Biochemist: The target is an IrrE N-terminal-like domain-containing protein from unclassified Candidatus Omnitrophota.

Target sequence: MAIKNELIKIKAPQFWEEFARGYGISEVILIKGDGSYKSMIIGDIVVINLHYREVGGYRKILDVECYEEVITAKFLHELAHYIKKHYVQKMKQGKIITLEDVCERTLEEILADPCEREAWDFVLEFKHEKPELFQALVESLKACLH

Starting minibinder: SYEKRKEIIEAIRDIAIVVNATGDNELYRLAHELAEANKKGDYKEMRKILKEIEKYIDEIKDKIDKDYVKELRKLVKKLKKAVQ

All structures and outcomes here are computed, not measured, and real binding may differ.

The first design changes the binder's first helix with R13K and I17V. What happens?

Structural biologist: R13 forms a salt bridge with target E27 and rests on I29, close to the like-charged K9. I17 lies against target L7, K9, I29 and I31. The pair is predicted to improve binding and becomes the working design. K13 keeps the salt bridge without crowding K9, while the shorter V17 gives up I31. Binder I9 gains target E27, though I12, A16 and N20 each lose a contact. Reduced repulsion may help, but neither change is tested alone.

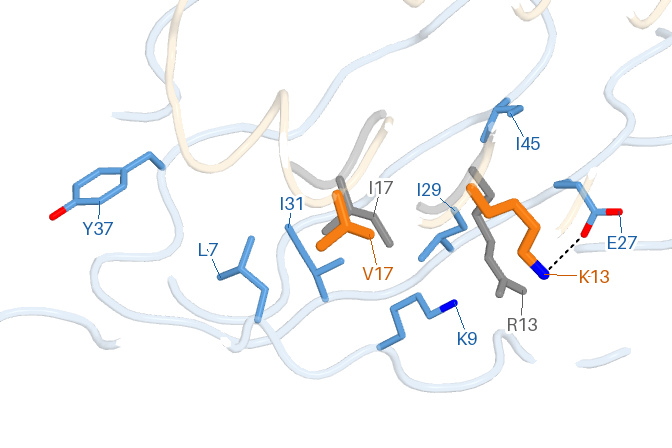
R13K and I17V near target L7, K9, E27, I29 and I31, with old side chains gray, new ones orange and target residues blue. In every panel, a dashed line is a polar contact in that particular model; the text counts only contacts that most of the models share.

Biochemist: What about E10Q with R29I?

Structural biologist: E10 only grazes target K9, and R29, in the second helix, grazes target Y87. The design ranks far lower, and the prediction cannot place it reliably. Both changes remove a charge, but such faint contacts don't explain the result.

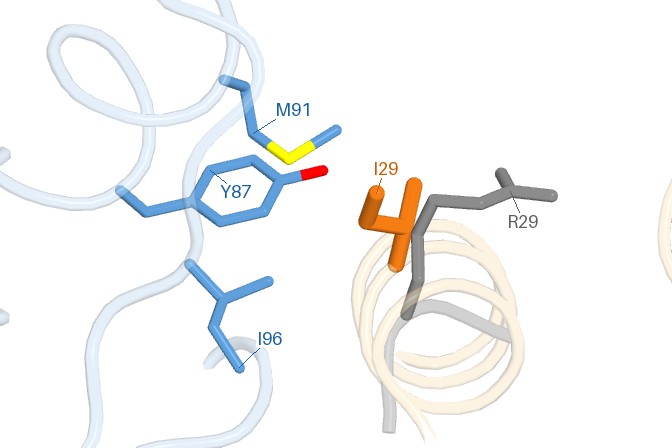
R29I near target Y87, M91 and I96.

Biochemist: And Y28K with R29E?

Structural biologist: Y28 nestles among target M40, I42, Y87, I97 and L99 and hydrogen-bonds to the I41 backbone, while R29 is peripheral. This is predicted to impair binding greatly. K28 finds a salt bridge with target E100 but keeps only M40 of its old partners, and E29 hardly engages. Lysine is probably a poor substitute for a ring in this hydrophobic patch, though R29E may contribute.

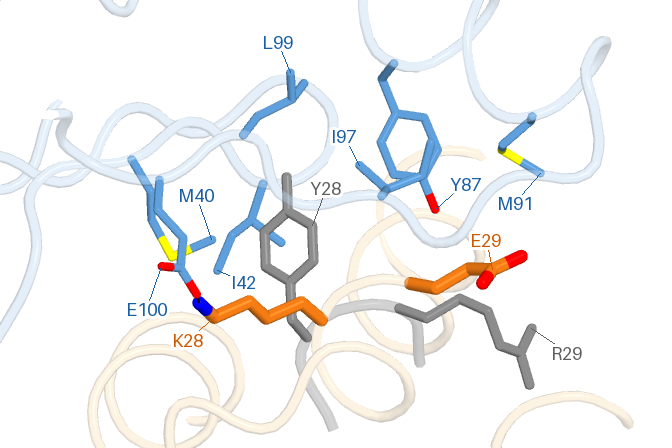
Y28K and R29E near target M40, I42, Y87, I97, L99 and E100.

Biochemist: How do D14W and N25H fare?

Structural biologist: D14 makes a salt bridge with target K9. N25 sits against target T98 and hydrogen-bonds to the L99 backbone. The calculation strongly disfavors the pair. The binder shifts, W14 merely leans on K9, and H25 just brushes target I96 and I97. Losing either polar anchor could be responsible.

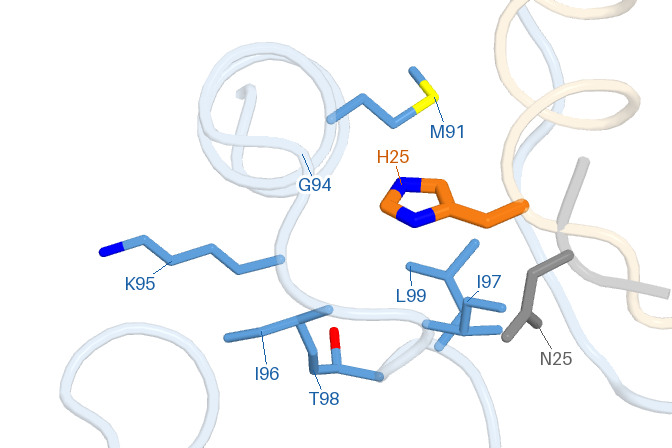
N25H near target I96, I97, T98 and L99.

Biochemist: What does H32F do alone?

Structural biologist: H32, in the second helix, contacts target I42, G43 and Y87 and hydrogen-bonds to the G43 backbone. The change is predicted to weaken binding. F32 additionally reaches target I41, V88 and M91, but its ring cannot make that hydrogen bond, and binder E33 loses its own to Y87. The polar interactions seem to outweigh the added hydrophobic contact.

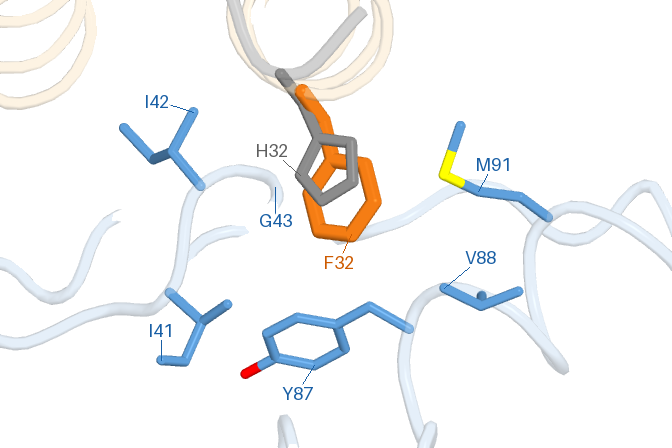
H32F near target I41, I42, G43, Y87, V88 and M91.

Biochemist: Suppose N20Q is paired with A31Y.

Structural biologist: N20, in the first helix, touches target K38 and M40 and hydrogen-bonds to the K38 backbone. A31 lightly meets target I42. The design scores far below the working design, with no dependable placement. Both side chains grow, so crowding is plausible, but I can't say where.

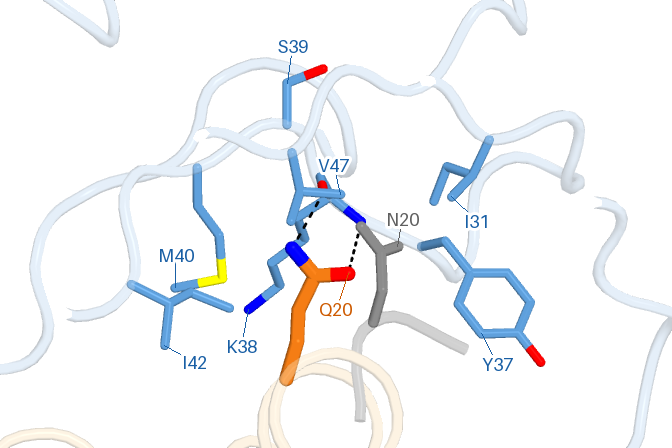
N20Q near target Y37, K38, M40 and V47.

Biochemist: And N20Y with Y68F?

Structural biologist: N20 has those same K38 and M40 contacts, and Y68, in the fourth helix, hydrogen-bonds to target N5. This ranks much lower. Y20 keeps a bond to K38 and spreads onto target L7, Y37 and V47, but binder H32 loses target I42 and Y87. F68, lacking the hydroxyl, settles against target I3. The bulk at 20 may disturb the fit, or the missing hydroxyl may matter.

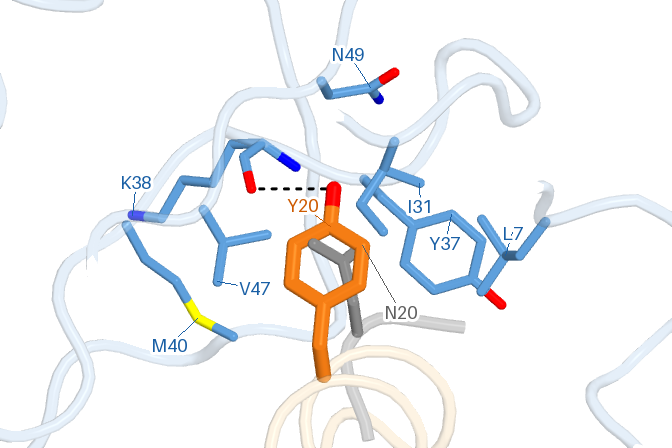
N20Y near target L7, Y37, K38, M40 and V47.

Biochemist: What about Y28H?

Structural biologist: This replaces the tyrosine lying between target M40 and I42 on one side and Y87, I97 and L99 on the other. It is predicted to weaken binding sharply. H28 preserves the bond to the I41 backbone but no longer reaches Y87 or I97. As with lysine, filling the patch appears to need a larger, more hydrophobic side chain.

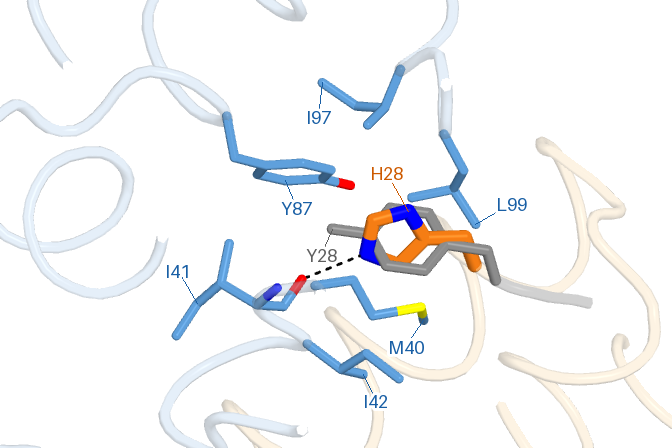
Y28H near target M40, I41, I42, Y87, I97 and L99.

Biochemist: Does D65E matter?

Structural biologist: D65 is in a binder loop and has no consistent target contact in the working design. The variant ranks about level and isn't kept. E65 only skims target K4, so a longer acid apparently adds little here.

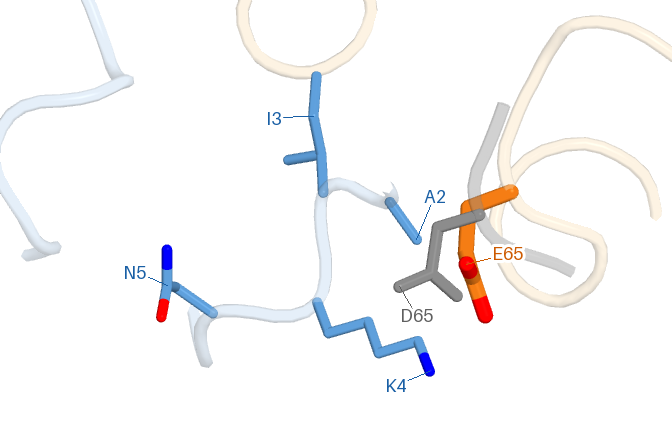
D65E near target I3, K4 and N5.

Biochemist: How does Y28H do together with Y68F?

Structural biologist: These tyrosines serve separate sites, Y28 the hydrophobic patch and Y68 target N5. The combination is heavily disfavored by the calculation. H28 loses target Y87, I97 and L99, and F68 again trades its hydrogen bond for contact with I3. Y28H already does badly alone, so the effect of Y68F stays unclear.

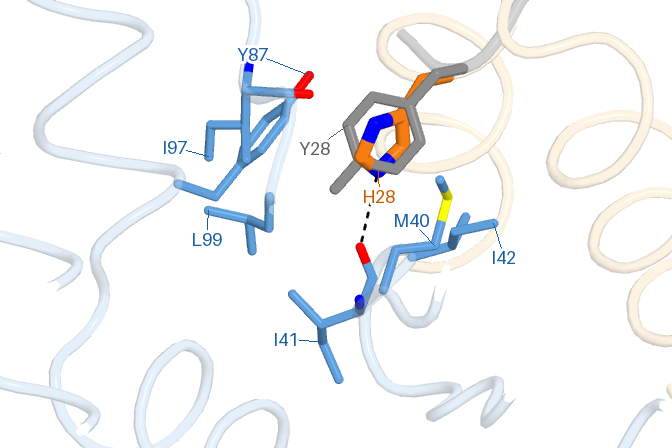
Y28H near target M40, I42, Y87, I97 and L99.

Biochemist: And E10Q by itself?

Structural biologist: E10 sits in the first helix, at the fringe of target K9. The change is predicted to impair binding severely. Q10 touches K9 just as faintly, so the contacts offer no explanation. Longer-range attraction to the lysine might be lost, and this change could account for the earlier result with R29I.

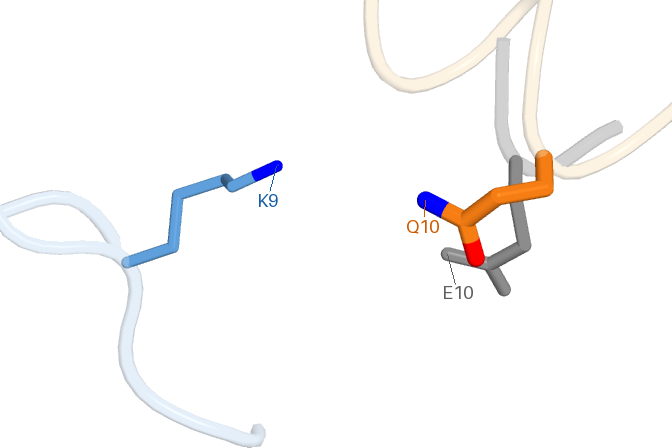
E10Q beside target K9.

Biochemist: What comes of A16K with E36F?

Structural biologist: A16 lightly touches target I42 and V47, and E36 rests against target G43. The design ranks far lower, and its position on the target is uncertain. A long, charged lysine may suit those hydrophobic neighbors poorly, but E36F can't be ruled out.

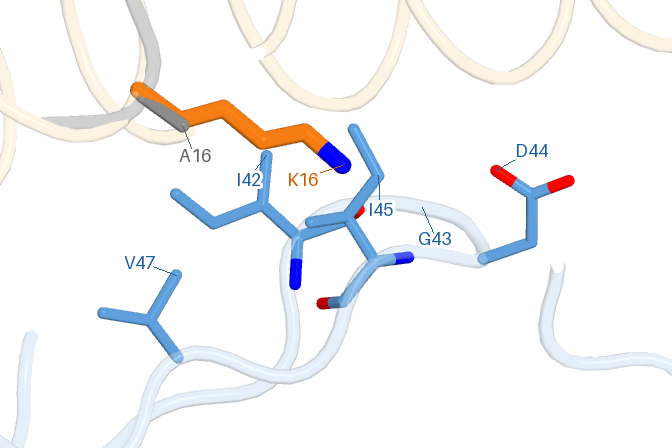
A16K, overlaid on the working design's pose, near target I42, I45 and V47.

Biochemist: What about N20E?

Structural biologist: It replaces the amide that bonds to the target K38 backbone beside M40. The calculation strongly disfavors it and settles on no reliable arrangement. Glutamate is longer, charged and unable to donate a side-chain hydrogen bond, and any of these could hurt in a tight, partly hydrophobic spot.

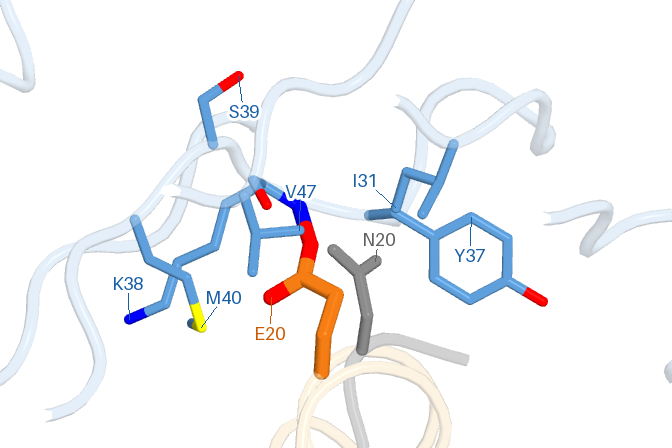
N20E near target Y37, K38, M40 and V47.

Biochemist: And N20V with K39F?

Structural biologist: Besides N20 at target K38, this alters K39, which lies against target D44 and hydrogen-bonds to Y82 and the G24 backbone. It scores below the working design. V20 meets target I31, Y37, M40 and V47 but loses the K38 bond, while F39 retains only a trace of D44. The lost hydrogen bonds are a likely cost, though I can't divide it between the changes.

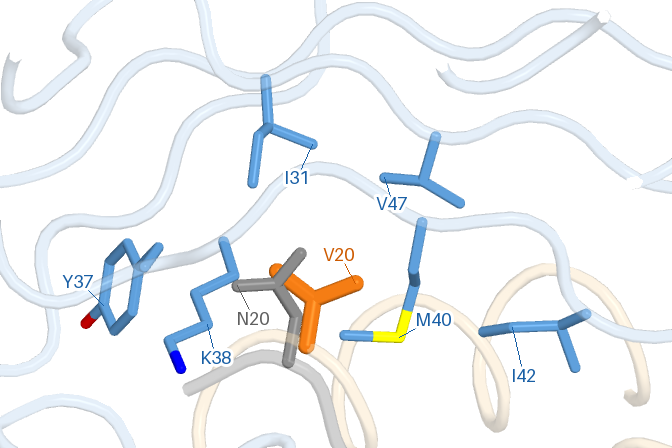
N20V near target I31, Y37, K38, M40 and V47.

Biochemist: How does N20A fare?

Structural biologist: It cuts the side chain facing target K38 and M40 down to a methyl group. This is predicted to strengthen binding, and it becomes the working design. A20 still touches M40 and bonds to K38 backbone to backbone. Binder V17 regains target I31, and V19 meets target I42. A small residue probably lets the helix sit closer, consistent with every larger replacement here belonging to a lower-ranked design.

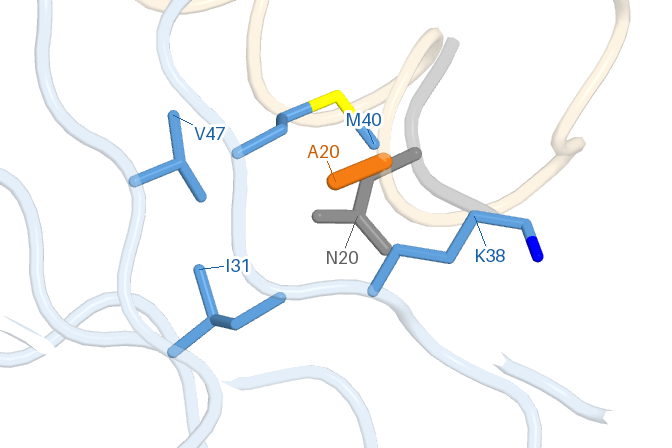
N20A near target I31, K38, M40 and V47.

Biochemist: On that background, what about H32F with K39R?

Structural biologist: H32 bonds to the target G43 backbone, and K39 to target G24 and Y82. The pair scores far below the working design. F32 again broadens its contacts while its own bond and binder E33's bond to Y87 disappear. R39 keeps only contact with target D44, suggesting that positive charge alone doesn't reproduce the lysine's geometry, though K39R isn't tested separately.

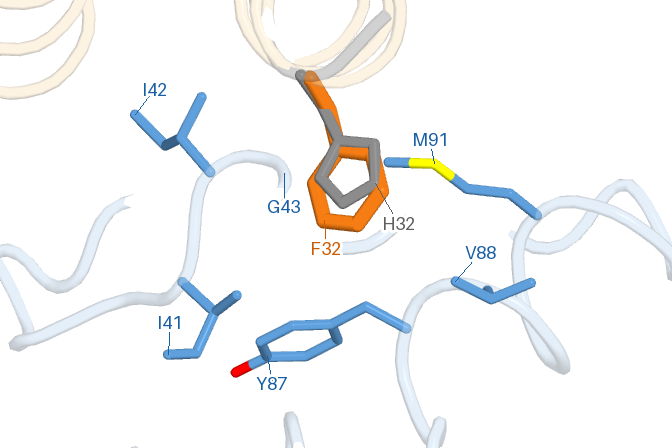
H32F near target I42, G43, Y87, V88 and M91.

Biochemist: And N25W with R29L?

Structural biologist: N25 holds the target L99 backbone beside T98, while R29 only approaches target Y87 and M91. These changes are predicted to weaken binding greatly. W25 moves onto target K95, I96 and I97, and L29 meets M91, but the L99 bond and binder E33's bond to Y87 vanish. As with histidine at 25, a ring may be unable to replace the amide, although both cases include another change.

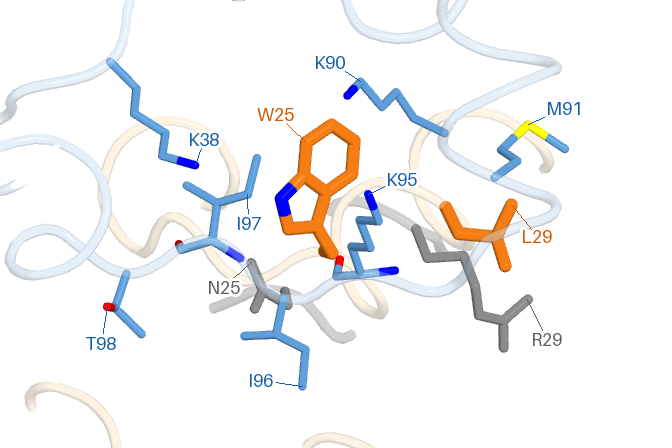
N25W and R29L near target M91, K95, I96, I97 and T98.

Biochemist: Which design is best overall?

Structural biologist: The one carrying R13K, I17V and N20A. It ranks far higher than the start, with a confidently predicted interface.

Final sequence: SYEKRKEIIEAIKDIAVVVAATGDNELYRLAHELAEANKKGDYKEMRKILKEIEKYIDEIKDKIDKDYVKELRKLVKKLKKAVQ

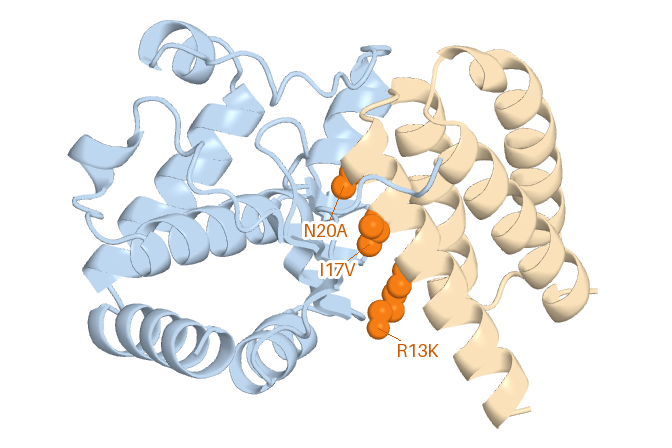
The final complex, with the target pale blue, the binder pale orange and side chains that differ from the start as orange spheres.

Biochemist: So what does this target want from a binder?

Structural biologist: Along the binder's first helix, the predictions favor K13 paired with target E27, together with a compact hydrophobic V17 against target L7, I29 and I31. They favor acids at 10 and 14 near target K9, and alanine at 20, where the backbone can bond to target K38.

In the second helix, they favor tyrosine at 28, spanning target M40, I42, Y87, I97 and L99. Around it they favor precise hydrogen bonding, from N25 to target L99, H32 to G43, E33 to Y87, and K39 to G24 and Y82. The evidence is clearest at 10, 20, 28 and 32, where changes are tested singly.

The predictions argue against neutralizing E10, putting long or charged side chains at 20, shrinking the ring at 28, and trading hydrogen bonds for hydrophobic bulk, even when that bulk touches more of the target.